Student: The target is Cx9C motif-containing protein 4, mitochondrial, from Pezizomycotina: MALERDLQTDPPCHPRALTGITDCLTRNGFDEAKCTRYVDALYECCQAFYKKNGDEATTVSCPKASLLRLKMEQREKAKQ

The starting nanobody, numbered sequentially, is: EVQLVESGGGLVQAGGSLRLSCVASGIIVSLRILAWYRQPPGNERDWVATITPTTAGYADSVKGRFTVSRDNAKNTLYLQMNSLEPEDTATYYCWDLLAGIWGQGTLVTVSS

Predicted structure:
């Protein structure tokens, strides 16, 4: 599974942080608004990372677990 | 906790140069997607430049004059600004895309 594979990289979730978001930004003139789905995909990987490893774990690809939860909540509200 | 602290702003004459710094804590600068934005007096915040682990991009208004870079040992993002003009006057902000965090800003004033 692609998500499980992304959790096993060094650092974890690095392909989504590097490949997904960076490629989107490069293709879209660094317009962040056009790349929100890729940020959401990274946050999905980050959420899985903390579920598997605990909230005290770290990866440079992800915000801290508490900030991640806040950002995901804020992004869900913005979609309504 | 993630913190971004900008510095290096000041008063400079048109045609001059200035280097801004953004010192980061709670992240590793070389592995993040970081950007500079600026807010001219009385105006909205405009994108200036973005750096990723593999590439960098610039707004058309600053291409050829500004260069974004980083120093991994100091965990610091830089913006080298050359050939400054009065329209470059603004508060410059550092931005971490993944954390959604701004710095406090540093004021650049370019006099004619």
């Amino acid at each position: 599974m692609a998500l499980e594979r992304d959790l096993q990289t060094d650092p974890p979730c690095h392909p989504r942080a590097l490949t997904g978001i960076t490629d989107c930004l490069t293709r879209n003139g660094f317009d962040e608004a056009k790349c929100t789905r890729y940020v959401d995909a990274l946050y999905e990987c980050c959420q899985a990372f903390y579920k598997k490893n605990g909230d005290e774990a770290t990866t440079v690809s992800c915000p801290k677990a508490s900030l991640l939860r806040l950002k995901m909540e804020q992004r869900e509200k913005a979609k309504q | 906790e993630v913190q971004l602290v900008e510095s290096g702003g000041g008063l400079v004459q048109a045609g001059g140069s200035l280097r801004l710094s953004c010192v980061a804590s709670g992240i590793i600068v070389s592995l993040r997607i970081l950007a500079w934005y600026r807010q001219p007096p009385g105006n909205e915040r405009d994108w200036v430049a973005t750096i990723t682990p593999t590439t960098a991009g610039y707004a058309d208004s600053v291409k050829g004059r500004f260069t974004v870079s980083r120093d991994n040992a100091k965990n610091t993002l830089y913006l080298q600004m050359n050939s400054l003009e009065p329209e470059d006057t603004a508060t410059y902000y550092c931005w971490d895309l993944l954390a959604g965090i701004w710095g406090q800003g540093t004021l650049v004033t370019v006099s004619s």

Tutor: All structures and binding changes here come from computer predictions, not measurements.

Student: In the binder's CDR1, I33 rests against target I21 and L25. Would I33→R make the binder better?

Tutor: Probably not; it looks worse, and the model cannot place the binder with confidence. A long, charged side chain may be hard to accommodate against this hydrophobic helix face.

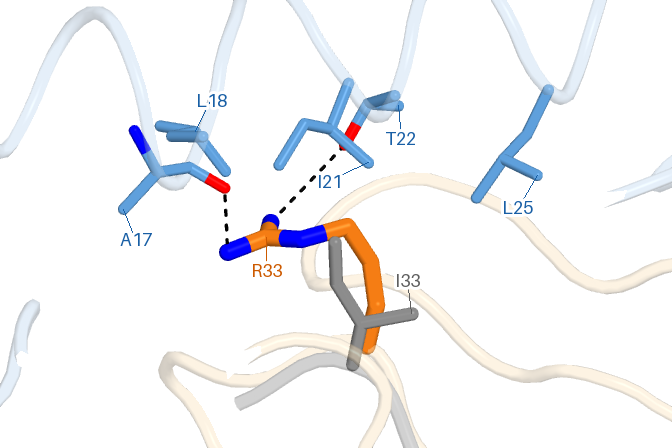
I33→R near target I21 and L25, with the old side chain gray, the new one orange and target residues blue. Here and below, any dashes link polar atoms that lie close in one sampled model; the text goes by what most predictions agree on, which may be fewer bonds.

Student: Binder I28, also in CDR1, contacts target V60. Should I expect I28→V to boost binding?

Tutor: No, expect no change. The shorter valine only grazes V60, which suggests that close packing here matters little.

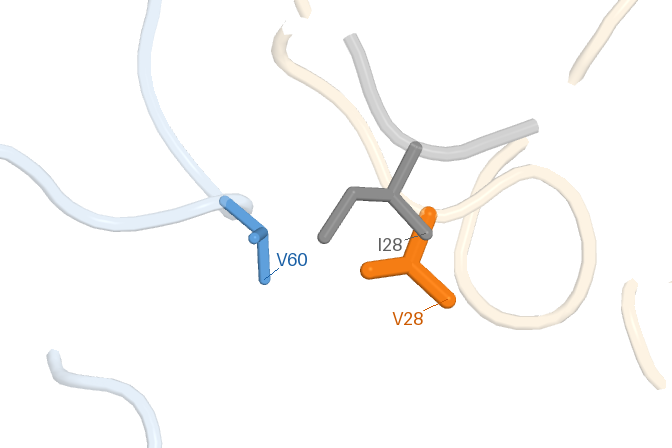
I28→V beside target V60.

Student: T50 in CDR2 meets target F30, while L98 in CDR3 touches target L42 and makes a backbone hydrogen bond to Y43. Is T50→V/L98→Q something I'd regret ordering?

Tutor: Probably; predicted binding gets far worse, with no reliable pose. Both mutations change a contact's polarity, but this step cannot separate their effects.

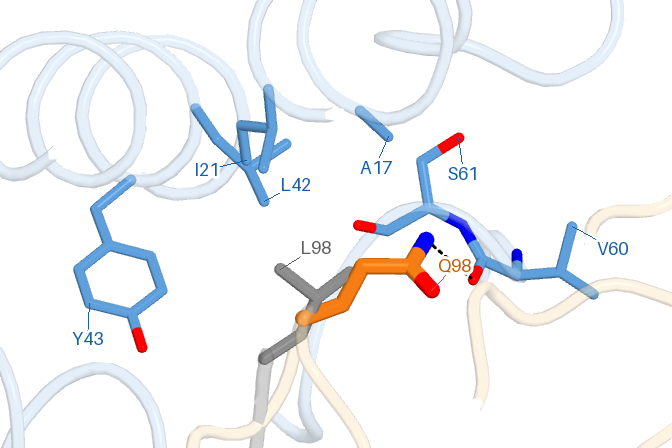
L98→Q near target L42 and Y43.

Student: Is L98→F, at that same contact with target L42 and Y43, harmful or helpful?

Tutor: Neither; it is predicted to be roughly neutral. The ring keeps both contacts and reaches target A17, I21 and S61. There seems to be room, but filling it brings no benefit.

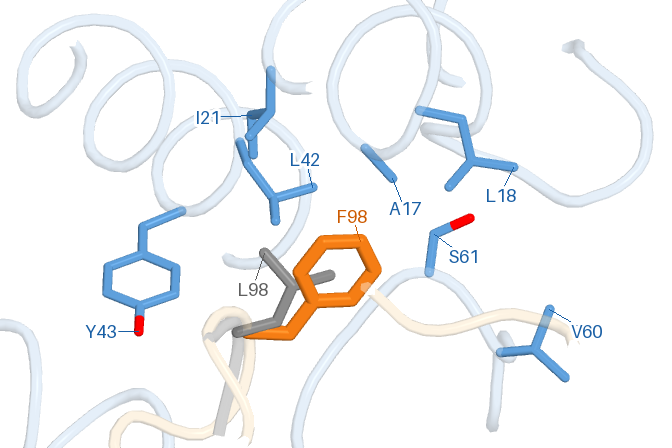
L98→F among target A17, I21, L42 and S61.

Student: Compared with the best design so far, still the starting one, does L98→Y improve binding?

Tutor: No, predicted binding is on a par. Tyrosine keeps leucine's contacts, touches target A17 and S61, and hydrogen-bonds to the A17 backbone. Again, extra contacts need not mean a better design.

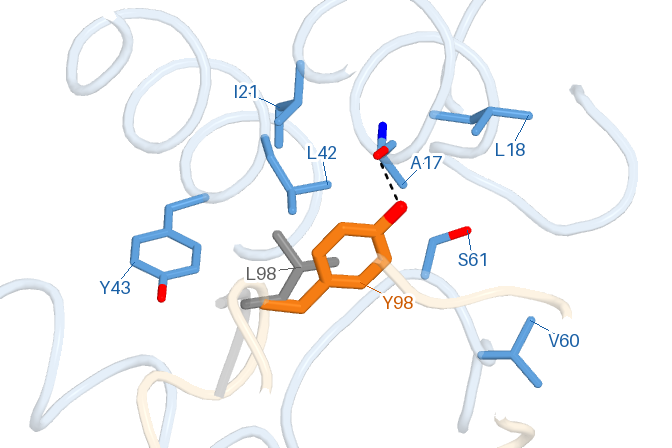
L98→Y among target A17, L42 and S61.

Student: I33 sits on target I21 and L25, and A56 in CDR2 brushes target F30. Would I33→M/A56→L give a stronger or weaker binder?

Tutor: Neither; the prediction is comparable to before. Methionine leaves L25 and spreads over target A17, L18, I21 and T22, perhaps an even trade. L56 still only brushes F30.

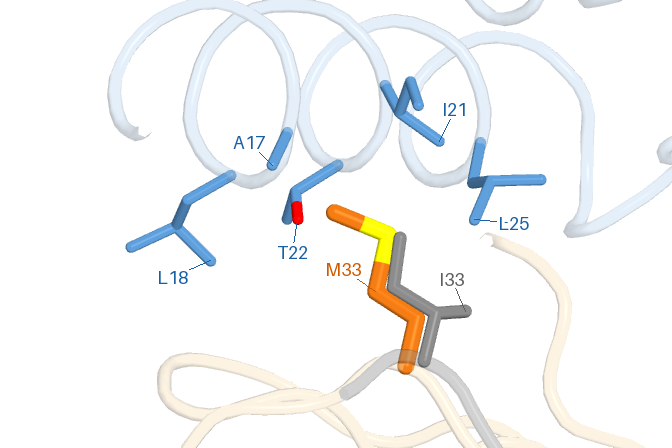
I33→M along target A17, L18, I21 and T22.

Student: L97 in CDR3 lies against target I21 and E32. Would L97→I make the binder better?

Tutor: Probably not; it looks unchanged. Isoleucine keeps E32 and exchanges I21 for target V39, apparently swapping one hydrophobic contact for an equivalent one.

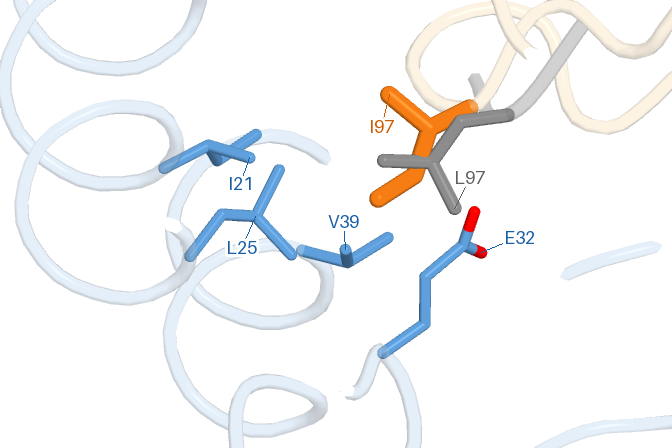
L97→I near target I21, E32 and V39.

Student: Should I expect T50→I, at the contact with target F30, to boost binding?

Tutor: No, expect a steep decline, with no dependable pose. Both this isoleucine and the earlier valine remove threonine's hydroxyl, so the site may need that small polar side chain, though the contacts don't show why.

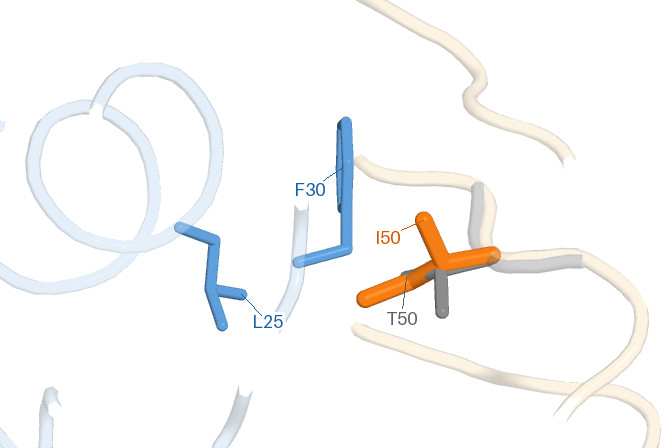
T50→I, laid onto the earlier design's pose, near target L25 and F30.

Student: T52 in CDR2 touches target T22, and L97 touches target I21 and E32. Would I regret ordering T52→I/L97→S?

Tutor: Not really; predicted binding is unchanged. I52 stays on T22, and binder L98 picks up target A17. S97 hydrogen-bonds to E32 while binder Y37 loses its own bond to that residue, so gains and losses may cancel.

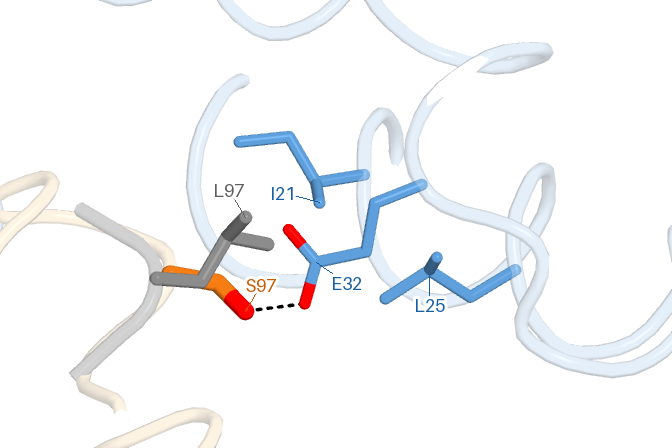
L97→S near target I21 and E32.

Student: Is I33→L, on target I21 and L25, harmful or helpful to the complex?

Tutor: Neither; it is roughly neutral in the model. Leucine keeps I21 and loses L25, so the exact hydrophobic shape seems unimportant here.

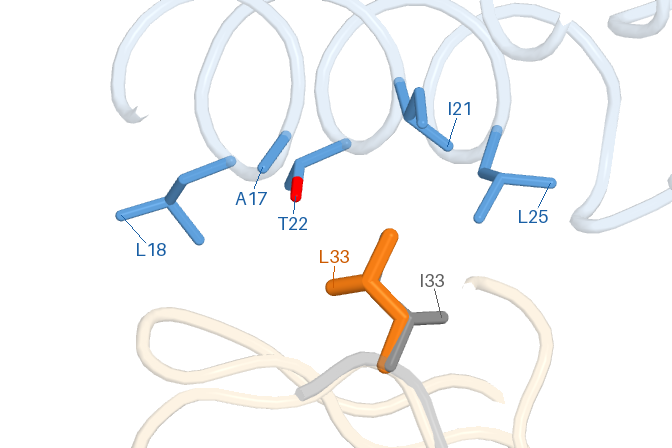
I33→L beside target I21 and L25.

Student: T54 in CDR2 skims target L18 and T22. Does T54→E bind better than the best design so far?

Tutor: No, the two are predicted to be level. Glutamate makes no lasting target contact, and its charge probably sits in solvent.

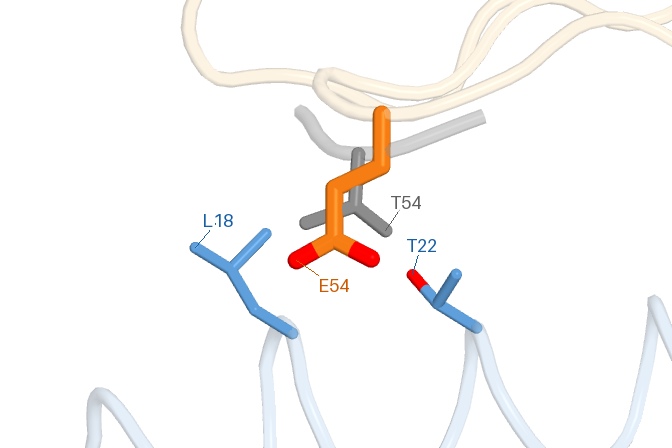
T54→E near target L18 and T22.

Student: L98 still has its contact with target L42 and its backbone bond to Y43. Would L98→N be stronger or weaker?

Tutor: Stronger, by prediction, so it becomes the best design so far. Asparagine keeps both and hydrogen-bonds to the backbone of target A17. Tyrosine makes such a bond without gaining, so the advantage may lie in making it with a compact side chain.

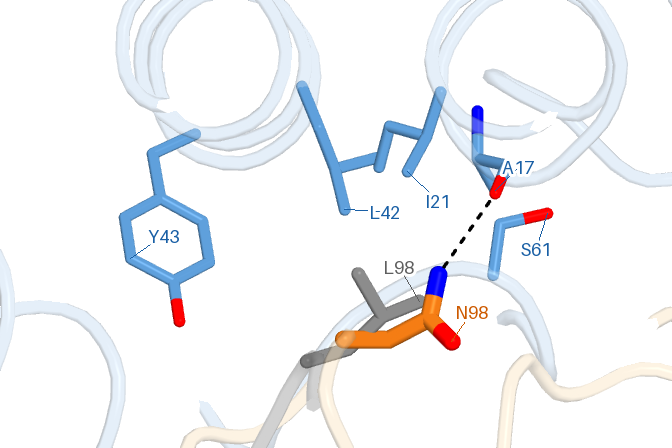
L98→N among target A17, L42 and Y43.

Student: G57 in CDR2 lightly touches target F30. With N98 in place, would G57→K make the binder better?

Tutor: Probably not; it looks far worse. Lysine lies against F30, while binder L97 loses target I21. A long side chain where glycine has none may push the binder out of position.

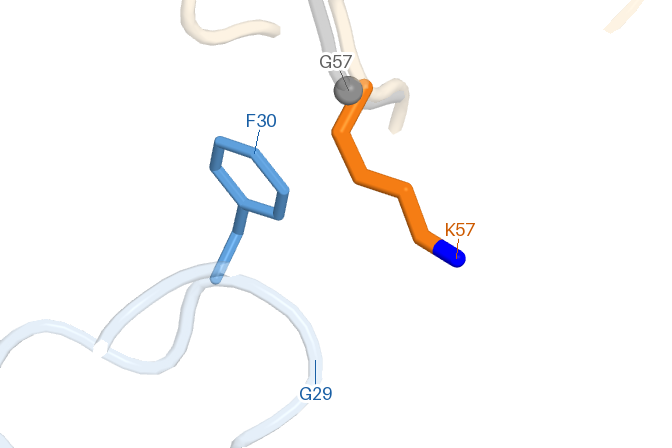
G57→K beside target G29 and F30.

Student: T54 now skims only target T22. Should I expect T54→S to boost binding?

Tutor: No, expect no change. Serine skims T22 too. Together with the glutamate result, this suggests a tolerant position at the rim.

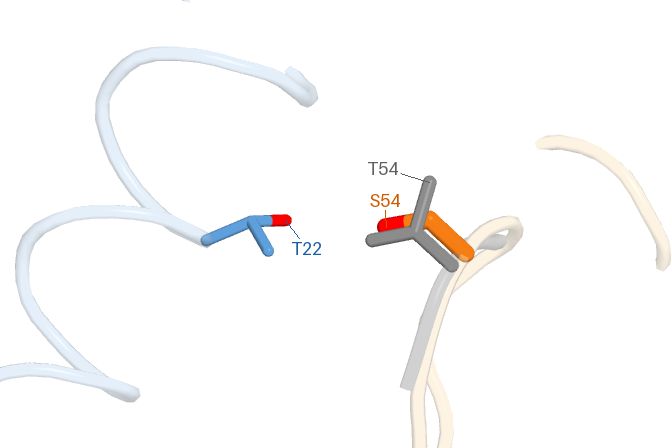
T54→S beside target T22.

Student: A99 in CDR3 makes glancing contact with target Y43, P63, L67 and K71. Would I regret ordering A99→P?

Tutor: Probably; modelled binding gets worse. Proline presses on P63 and L67 and makes a backbone bond to K71, but binder N98 loses both hydrogen bonds and L97 loses target I21. Its rigid ring likely distorts the loop.

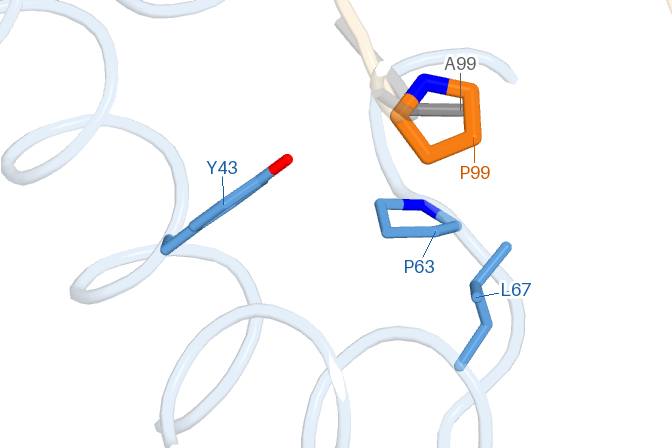
A99→P near target Y43, P63 and L67.

Student: Is L97→F, where leucine meets target I21 and E32, harmful or helpful?

Tutor: Harmful, and by a large predicted margin. Phenylalanine keeps both contacts and adds target V39, so lost contacts don't explain it. Since isoleucine and serine are tolerated, the ring may be too bulky.

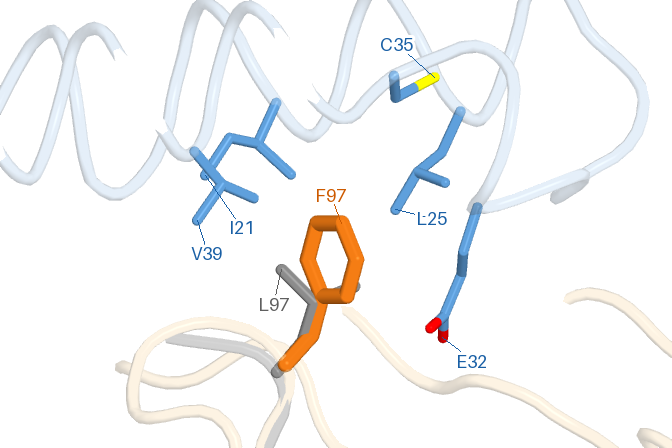
L97→F among target I21, E32 and V39.

Student: I33 contacts target I21 and L25, and A99 grazes target Y43, P63, L67 and K71. Does I33→H/A99→F improve on the best design so far?

Tutor: Yes, predicted binding improves greatly, and both mutations are kept. H33 touches target L18, I21, T22 and L25, and hydrogen-bonds to T22's side chain and backbone. F99 covers target S61, C62 and P63. Binder L97 shifts from I21 to L25, while binder L31 and P53 lose target V60 and L18. Histidine plausibly suits a helix face that mixes hydrophobic and polar groups, and phenylalanine offers the target loop a broad surface, but neither can be credited alone.

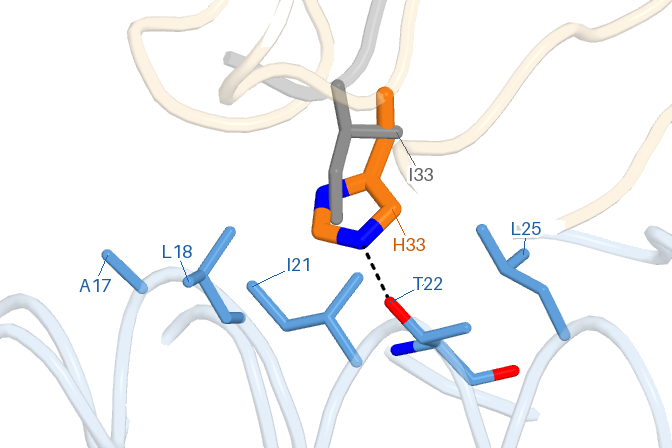
I33→H along target L18, I21, T22 and L25.

Student: In that design, CDR1's R32 hydrogen-bonds to the backbone of target V60. Would R32→H be stronger or weaker?

Tutor: Stronger in the prediction, and it carries forward. Histidine gives up the bond and scarcely reaches V60. Binder P53 regains target L18, and N98 loses target L42. These contacts don't clearly explain the gain; a shorter side chain may let the loops settle better.

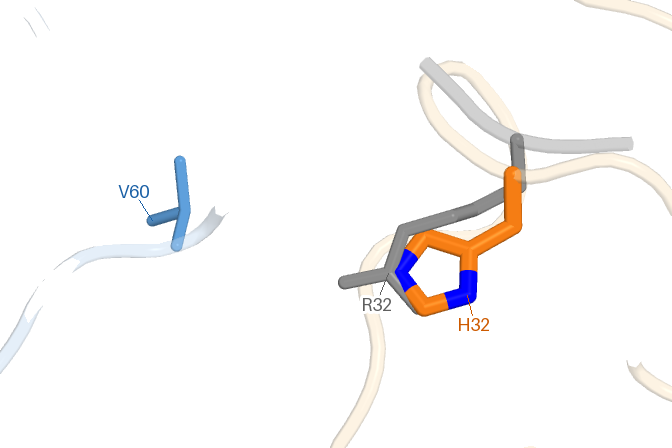
R32→H beside target V60.

Student: H32 grazes target V60, and P53 in CDR2 rests on target L18. Would H32→Y/P53→A make the binder better?

Tutor: Probably not; it looks worse. Y32 reaches target A17, and A53 hardly touches L18. Binder N98 regains target L42, but I101 loses target L67. Tyrosine's bulk or the loss of proline's packing and rigidity could be responsible.

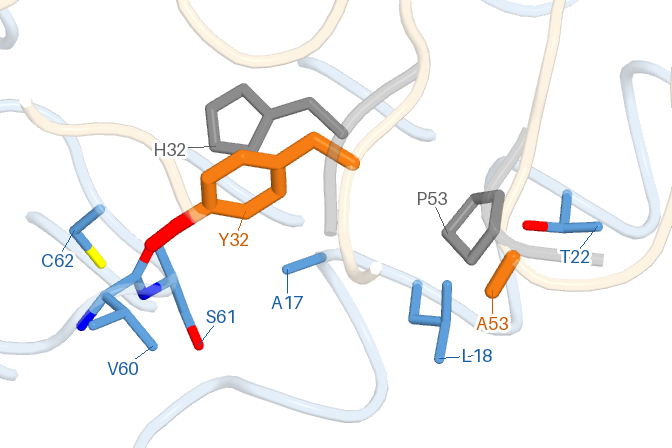
H32→Y/P53→A near target A17, L18 and V60.

Student: Which design is best overall?

Tutor: The one carrying R32→H/I33→H/L98→N/A99→F. It is predicted to bind far better than the start, with a confidently modelled interface. Its sequence is: EVQLVESGGGLVQAGGSLRLSCVASGIIVSLHHLAWYRQPPGNERDWVATITPTTAGYADSVKGRFTVSRDNAKNTLYLQMNSLEPEDTATYYCWDLNFGIWGQGTLVTVSS

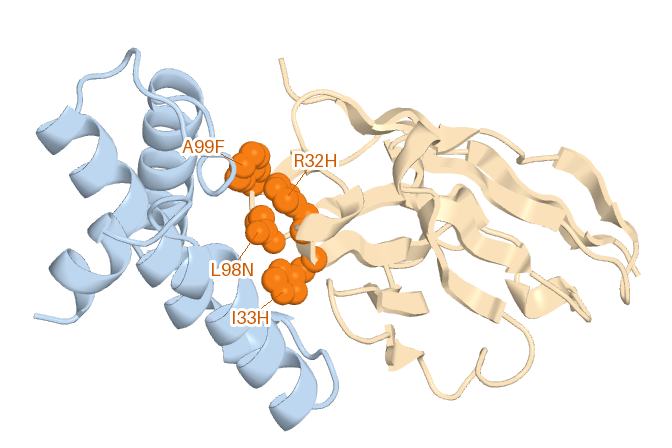
The final complex, target pale blue and binder pale orange, with side chains that differ from the start as orange spheres.

Student: What does this target want from a binder?

Tutor: The predictions favor a mix of packing and hydrogen bonds along the target helix from A17 to L25. Binder N98 supplies a compact polar group for the A17 backbone. H33 lies along the helix and bonds to T22, and is favored as a pair with the aromatic F99 on the target's S61 to P63 loop. Histidine is preferred to arginine at binder position 32.

The model also places binder W47, T50 and T55 around target F30, Y37 and W95 in hydrogen bonds with target E32, and the CDR3 backbone in bonds with target Y43 and K71. Position 97 suits a modest side chain such as leucine, while positions 28 and 54 look forgiving.

The predictions argue against arginine at 33, hydrophobic replacements for T50, lysine in place of G57, phenylalanine at 97 and proline at 99. Adding contacts through bulk alone is no dependable route to better predicted binding.